User: What are the target and the starting antibody Fv, and how do they fit together?

Advisor: The target is an OmpA family protein from Paracoccaceae, possibly a single domain of it. Everything said here about structure and binding comes from computed predictions, not measurements.

User: Here are the sequences.

Target: MRRAIRENPGAVFLVEGHTDAVGSAAYNLLLSDRRAESVALALTEYFGVPPGNMIVQGYGESDLRVETQDPSQANRRAAVRNITPLLAGQR

Starting design: VH: EVQLVQSGAEVKKPGASVKVSCEASGYTFTDYAMNWVRQATGQGPEWMGWMLPKIGLTGYAQKFQGRVTLTGDTSISTAYMELSSLRSEDTAVYYCARNSGPIISSFNREFALWGRGTLVTVSS VL: DIVMTQSPSILSASVGDRVTITCRASQTVGGYLAWYQQKPAEAPKLLIYKASNLQSGVPSRFSGSGSGTEFTLTISSLQPDDFGIYYCQQQFGRRINFGQGTKVEIK

Co-folded model of the target and the binder:
């Protein structure tokens, strides 16, 4: 992440939050937002990543890694993706 | 000349939906995030969400999650804000506002370009 | 959400006065704060971004300072065209929050 920003100061990363399917969809959306925001804050405070290089989004339970309605550690996750190529219109 | 041209005023009944348009000109529509901000009389601005026209990615304020939908039509450089289940407290001026720089330069959160606003009145 | 609190709510001043408006954030926003001016029946106009950077076309009598949780907008010599409502906006978090505004009245 920091190396990519050094090479391209305009690089944009999507910081995603996710939950499993346990609980209401509305609550899980709030929880995933907080999870993603916590990761983004840590990147700014501990690694010096400018807020302008990050987009932060919670997805709640709408993107399960493992298709189950049961509790799942694999579904309770945060992810950081470099989306600069998608925004630049790579062919 | 760089500008955002919004659709005209709307009068709606409670429970209806409204869709406000924002046509961009003078710049590459797909290079910038588009935001929507509303302002009730005598109140501060209230951010509703953003949309990335190139990839359709959106982020919504928690207050509007589930009622607001932000979309765009890149063929006519137009962004849309749709708000459903309207109530009297949704009466406000609705603005589209563009981030100051292109997204690939930085996702900065300041708005240098604004539409003139669209008054939406919700009354019985 | 980050609560942005402005003071004063209303400020009355004479042409030529030095005017200072304060914005406080409920948590640190680093150096990521913008200031806007809004005149009646108009959209907000960006004045300052990232606490202290003057937006292109904005008169040099406007300046911004601060970091963390406390920020100020200063008008060094108030002009008749400067009446209106001023808003701060945090640029730090994923969600955008504005202050409730400071009305500047010219006597």
């Amino acid at each position: 992440m920091r190396r990519a920003i050094r090479e391209n100061p305009g690089a944009v990363f999507l910081v995603e939050g996710h939950t499993d399917a346990v609980g209401s969809a509305a609550y899980n959306l709030l929880l995933s937002d907080r999870r993603a925001e916590s990761v983004a804050l840590a990147l700014t405070e501990y690694f010096g990543v400018p807020p302008g290089n990050m987009i932060v989004q919670g997805y709640g339970e709408s993107d399960l890694r493992v298709e189950t309605q049961d509790p799942s550690q694999a579904n309770r996750r945060a992810a950081v993706r470099n989306i600069t190529p998608l925004l630049a219109g790579q062919r | 000349e760089v500008q955002l041209v919004q659709s005209g005023a709307e009068v709606k009944k409670p429970g209806a939906s409204v869709k406000v348009s924002c046509e961009a000109s003078g710049y590459t529509f797909t290079d910038y995030a588009m935001n929507w901000v509303r302002q009730a009389t005598g109140q501060g601005p209230e951010w509703m969400g953003w949309m990335l026209p190139k990839i359709g990615l959106t982020g919504y304020a928690q207050k509007f999650q589930g009622r607001v939908t932000l979309t765009g039509d890149t063929s006519i450089s137009t962004a849309y804000m749709e708000l459903s289940s309207l109530r009297s407290e949704d009466t406000a001026v609705y603005y589209c506002a563009r981030n100051s720089g292109p997204i690939i330069s930085s996702f900065n959160r300041e708005f240098a370009l604004w539409g003139r606003g669209t008054l939406v009145t919700v009354s019985s | 959400d980050i609560v942005m609190t402005q003071s004063p709510s209303i400020l009355s001043a004479s042409v030529g006065d030095r005017v200072t408006i304060t914005c406080r954030a409920s948590q640190t926003v680093g150096g990521y704060l913008a200031w806007y001016q809004q005149k009646p029946a108009e959209a907000p106009k960006l004045l300052i971004y990232k606490a202290s950077n003057l937006q292109s076309g904005v008169p040099s009598r406007f300046s911004g300072s601060g970091s963390g949780t406390e920020f100020t907008l200063t008008i060094s010599s108030l002009q008749p065209d400067d009446f209106g409502i001023y808003y701060c906006q945090q640029q730090f978090g994923r969600r955008i929050n504005f202050g409730q505004g400071t009305k500047v009245e010219i006597k």

Advisor: Numbering is sequential along each chain; H: and L: mark the antibody's chains, and unprefixed residues belong to the target. CDR-H2 and CDR-H3 gather around Leu87 and Ile55, while H:Phe107 and H:Arg109 hydrogen-bond to the backbone between Pro51 and Met54. In CDR-L3, L:Phe92 rests against Leu41, Thr44 and Pro51, and two arginines pair with Asp33.

User: What does H:K54I + L:G93L do in the first round?

Advisor: It ranks better and becomes the parent. In CDR-H2, H:Ile54 gives up the lysine's backbone hydrogen bond to Leu87 but still lies against it and reaches Gln90. Where glycine made no lasting contact, L:Leu93 covers Ala40, Leu41 and Pro51. Filling that nonpolar patch plausibly helps, though either change could be responsible.

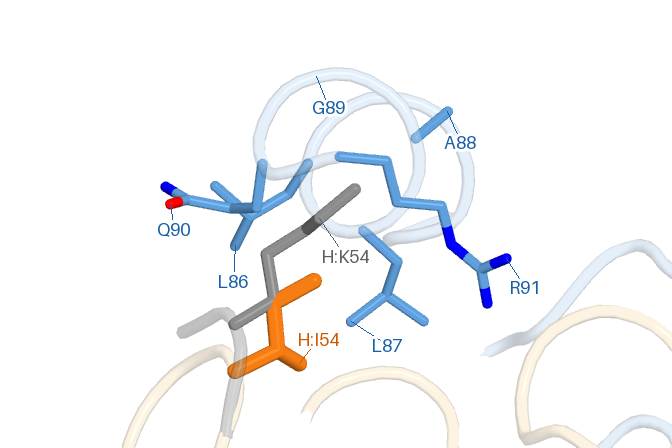
H:K54I beside Leu87 and Gln90, with the old side chain gray, the new one orange and target residues blue. In every panel, a dashed line is a polar contact in that particular model; the text follows the consensus of the predictions, so the two can differ.

User: What about H:S106R + L:L93R?

Advisor: The calculation strongly disfavors it. H:Ser106 only grazes Gly52, while L:Leu93 occupies the nonpolar patch. The variant has no reliable pose, so a clash between charge and that patch is only an inference.

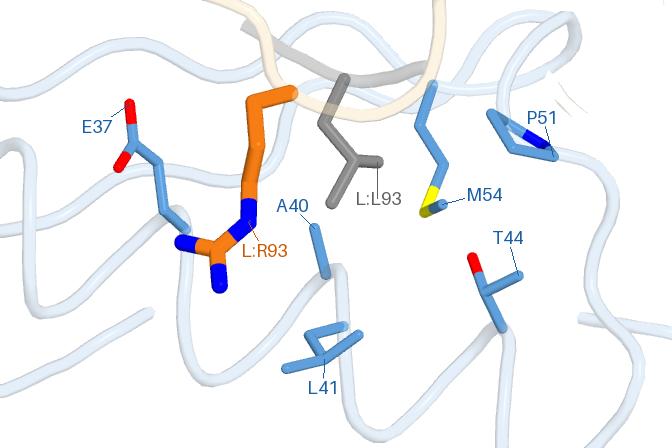
L:L93R near Ala40, Leu41 and Pro51.

User: And H:F107A + L:R94N?

Advisor: This is predicted to be tolerated, ranking about level, so the parent stays. H:Ala107 loses the ring's contact with Ile55 but keeps the backbone hydrogen bond to Gly52. L:Asn94 trades the Asp33 salt bridge for a hydrogen bond to the Val56 backbone. Neither large side chain seems indispensable.

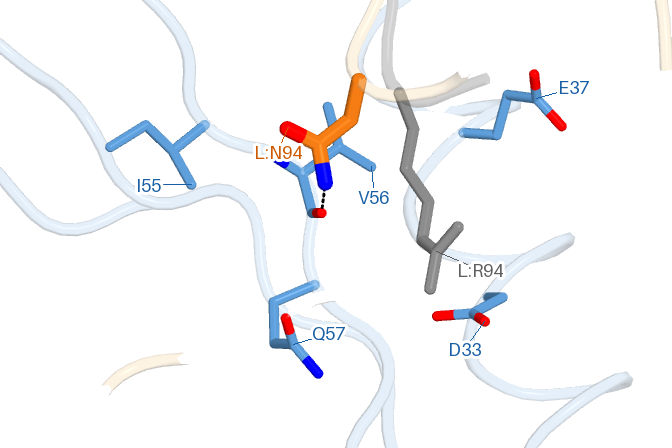
L:R94N with Asp33, Glu37 and Val56.

User: How does H:R109G + L:L93Q fare?

Advisor: It ranks far worse. Glycine cannot supply H:Arg109's hydrogen bonds to the Pro51 and Met54 backbone, and glutamine makes L:93 polar. Either might matter, and no dependable pose emerges to distinguish them.

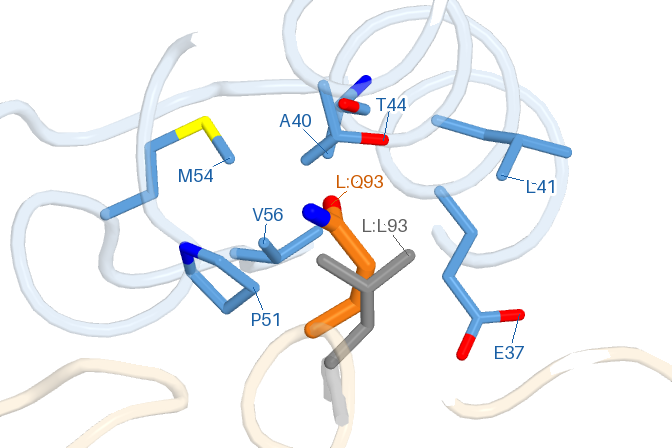
L:L93Q near Ala40, Leu41 and Pro51, with the variant laid onto the parent's pose.

User: What happens with H:L52P + H:F107Y?

Advisor: The pair is predicted to be harmful. H:Pro52 loses the leucine's faint contact with Ile55, and H:Tyr107 leaves Gly52 and Ile55 for Pro51 and Val56. The binder shifts, pulling H:Ile55 off Leu86 and Leu87. Proline may distort CDR-H2, or the added hydroxyl may fit poorly.

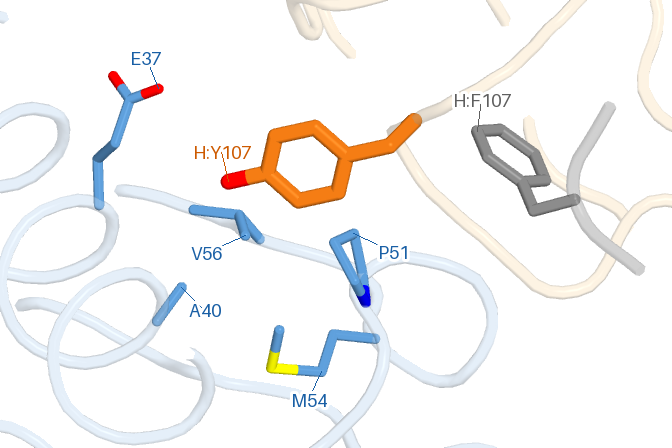
H:F107Y near Pro51 and Val56, with the parent laid onto the new pose.

User: What of H:D31R + L:L93I?

Advisor: It is predicted to be harmless, about level, and is not kept. L:Ile93 covers the same three residues as leucine. In CDR-H1, a salt bridge to Arg91 becomes a meeting of like charges, apparently at little cost, perhaps because water screens them.

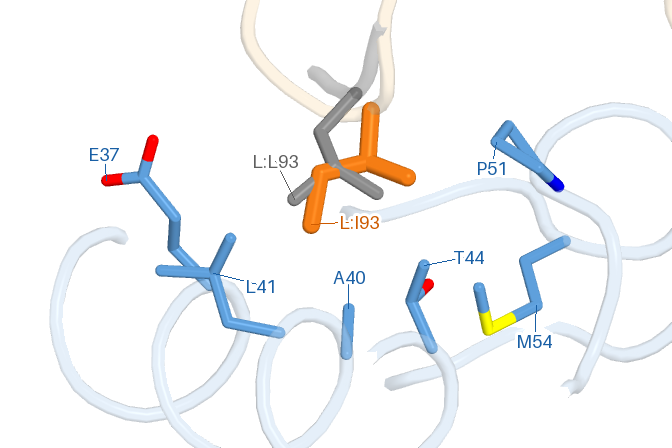
L:L93I with Ala40, Leu41 and Pro51.

User: Suppose we take H:L57N + H:F107V.

Advisor: That ranks worse. In the parent, H:Leu57 brushes Leu14 and Tyr59, and H:Phe107 engages Gly52 and Ile55. The variant's placement is uncertain, leaving the cause open; alanine was tolerated at H:107, so losing the ring is an unlikely sole explanation.

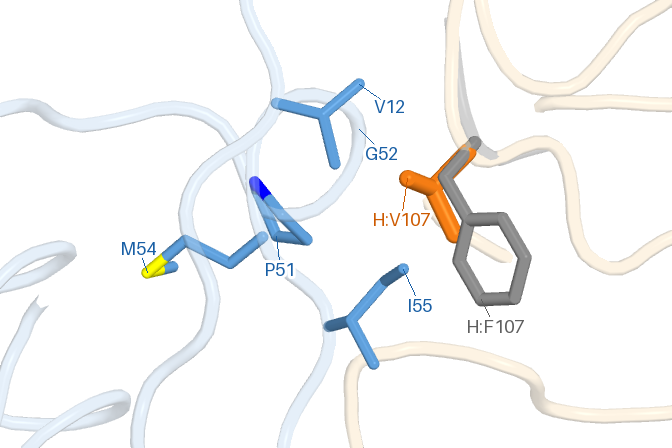
H:F107V near Gly52 and Ile55.

User: How about H:W50Y + H:S105Y?

Advisor: This is favored by the calculation and becomes the parent. H:Tyr50 keeps tryptophan's contact with Ile55 and adds a hydrogen bond to Gln57. H:Tyr105, like serine, only skims Pro9 and Gly10, so H:50 is the likelier, though unproven, contributor.

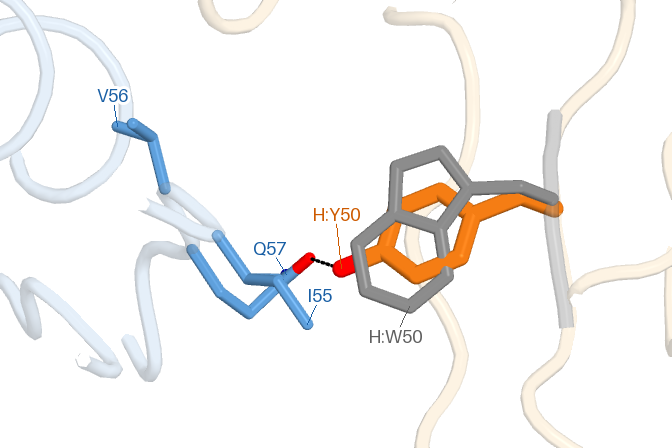
H:W50Y beside Ile55 and Gln57.

User: What follows from H:Y50W + L:R94F?

Advisor: It is predicted to be very damaging. Restoring tryptophan removes the Gln57 hydrogen bond. L:Phe94 still touches Glu37 and Val56 but loses the Asp33 salt bridge and a backbone hydrogen bond to Glu37. Since asparagine was tolerated, L:94 may need polarity more than charge.

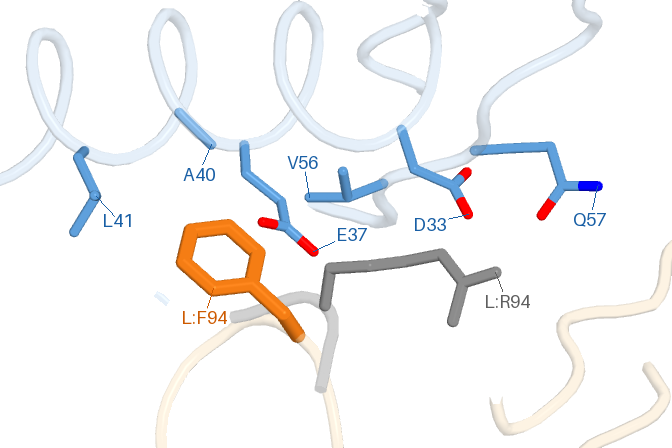
L:R94F with Asp33, Glu37 and Val56.

User: And H:I104S + L:F92W?

Advisor: The calculation disfavors it. H:Ser104 abandons Leu87 and Ala88 and scarcely reaches Gly10. L:Trp92 adds Thr44 to its contacts with Leu41 and Pro51. Lost nonpolar burial at H:104 is a plausible cause, though the larger ring could contribute.

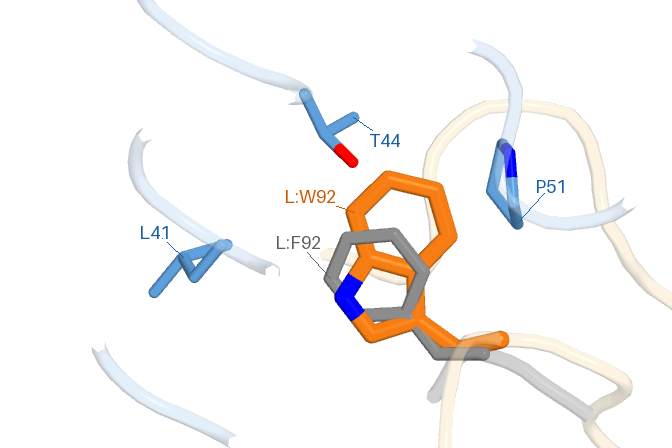
L:F92W with Leu41, Thr44 and Pro51.

User: Where does H:T58E + L:F92Y land?

Advisor: It ranks worse. H:Glu58 turns a faint contact with Gln57 into a backbone hydrogen bond, while L:Tyr92 adds Thr44 and a hydrogen bond to Glu45. These added contacts do not explain the decline.

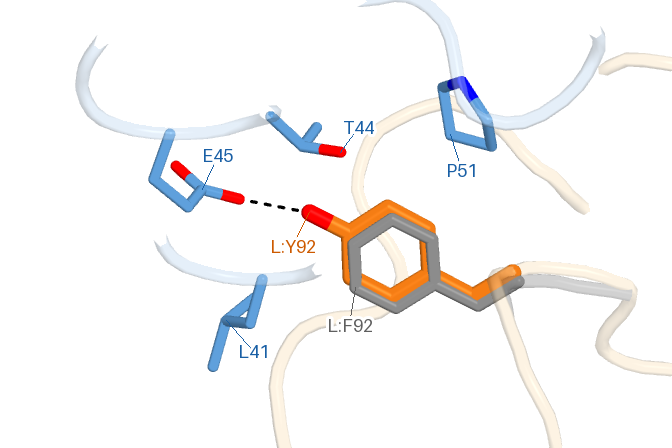
L:F92Y with Leu41, Thr44, Glu45 and Pro51.

User: What does H:I104Y + H:Y105N bring?

Advisor: It is predicted to be advantageous and becomes the parent. H:Tyr104 retains Leu87 and Ala88 and also lies against Arg91, hydrogen-bonding to it. H:Asn105 remains peripheral, but neighboring H:Ser106 gains a backbone hydrogen bond with Gly10. Tyrosine's reach, a resettled loop or both could account for the gain.

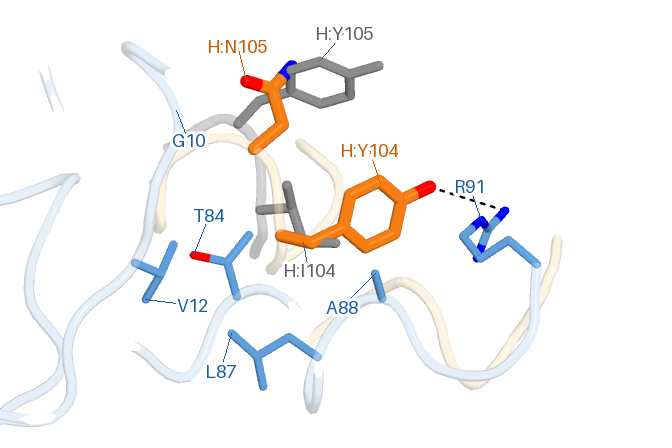
H:I104Y + H:Y105N near Gly10, Leu87, Ala88 and Arg91.

User: How does H:Y50N + H:L57W compare?

Advisor: It ranks much worse. Both parent residues contact Gln57. Asparagine may be too short to replace tyrosine and tryptophan too bulky to replace leucine, but without a trustworthy pose this is conjecture.

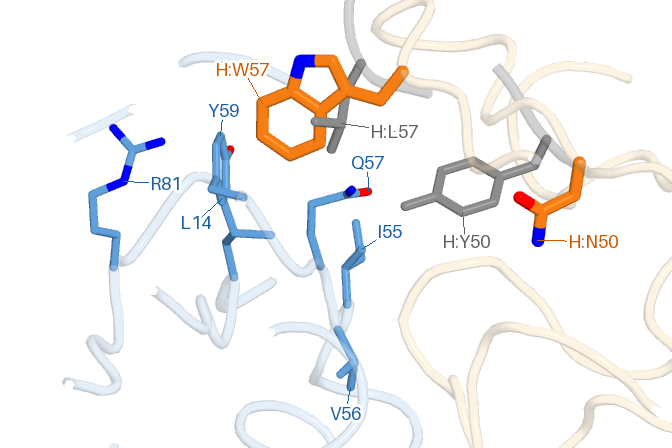
H:Y50N + H:L57W near Ile55, Gln57 and Tyr59.

User: And H:I55K + H:N105L?

Advisor: This is predicted to be very harmful. H:Lys55 keeps the isoleucine's contact with Leu86 but exchanges Leu87 for Gln90. H:Leu105 stays marginal, like its predecessors, which points tentatively to the charge beside the target's leucines.

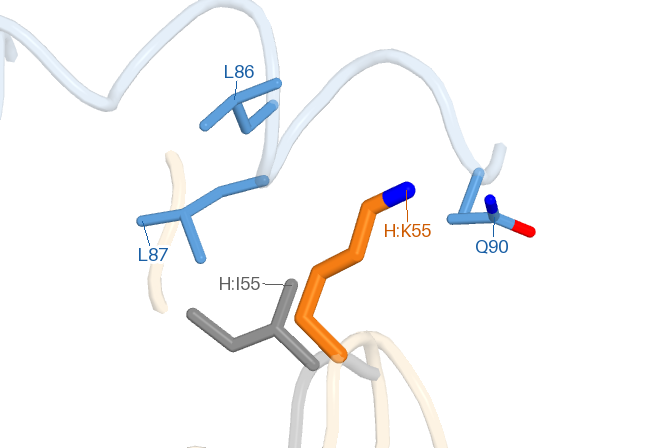
H:I55K with Leu86, Leu87 and Gln90.

User: What about H:I54D + H:S106E?

Advisor: The calculation heavily disfavors it. H:Asp54 hardly reaches Leu87, and H:Glu106 lies against Gly52 without serine's backbone bond to Gly10. H:Tyr104 also loses Leu87, and the H:Asp31 salt bridge disappears. A carboxylate probably suits the leucines poorly, though both changes may contribute.

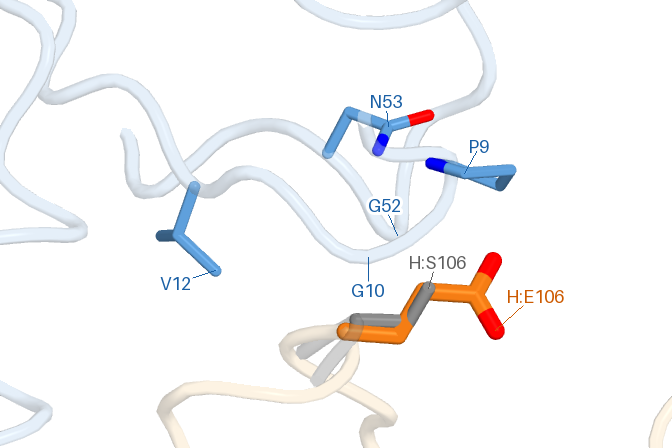
H:S106E near Gly10 and Gly52.

User: Which design is best overall?

Advisor: The parent from round twelve, carrying H:W50Y + H:K54I + H:I104Y + H:S105N + L:G93L. It ranks far better than the start, with moderate confidence in its predicted interface.

Final design: VH: EVQLVQSGAEVKKPGASVKVSCEASGYTFTDYAMNWVRQATGQGPEWMGYMLPIIGLTGYAQKFQGRVTLTGDTSISTAYMELSSLRSEDTAVYYCARNSGPIYNSFNREFALWGRGTLVTVSS VL: DIVMTQSPSILSASVGDRVTITCRASQTVGGYLAWYQQKPAEAPKLLIYKASNLQSGVPSRFSGSGSGTEFTLTISSLQPDDFGIYYCQQQFLRRINFGQGTKVEIK

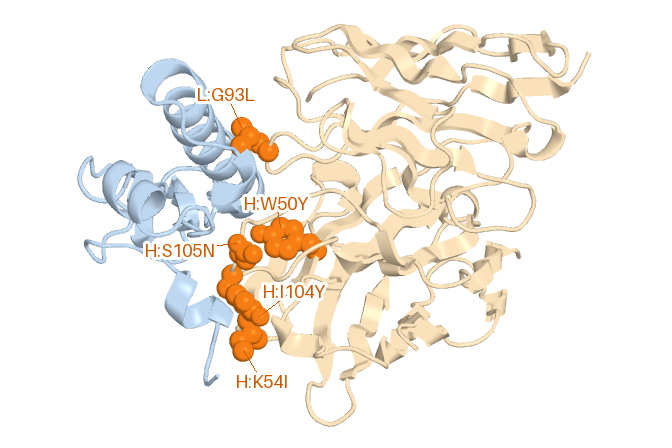
The final complex, with the target pale blue, the binder pale orange and side chains that differ from the start as orange spheres.

User: So what does this target want from a binder?

Advisor: The predictions favor covering two nonpolar patches. Around Leu86, Leu87 and Ala88, they favor isoleucines at H:54 and H:55 and tyrosine at H:104, which also reaches Arg91. Around Ala40, Leu41 and Pro51, they favor phenylalanine at L:92 and leucine or isoleucine at L:93.

Between the patches, they favor hydrogen bonding: H:Tyr50 to Gln57, H:Arg109 to the Pro51 and Met54 backbone, the H:106 and H:107 backbone to Gly10 and Gly52, and arginine or asparagine at L:94 near Val56.

They disfavor variants with charge at H:54, H:55 or H:106, a polar L:93, a small H:104 or H:109, a larger ring at L:92, or phenylalanine at L:94. Because every round pairs two changes, each single-position preference remains an inference.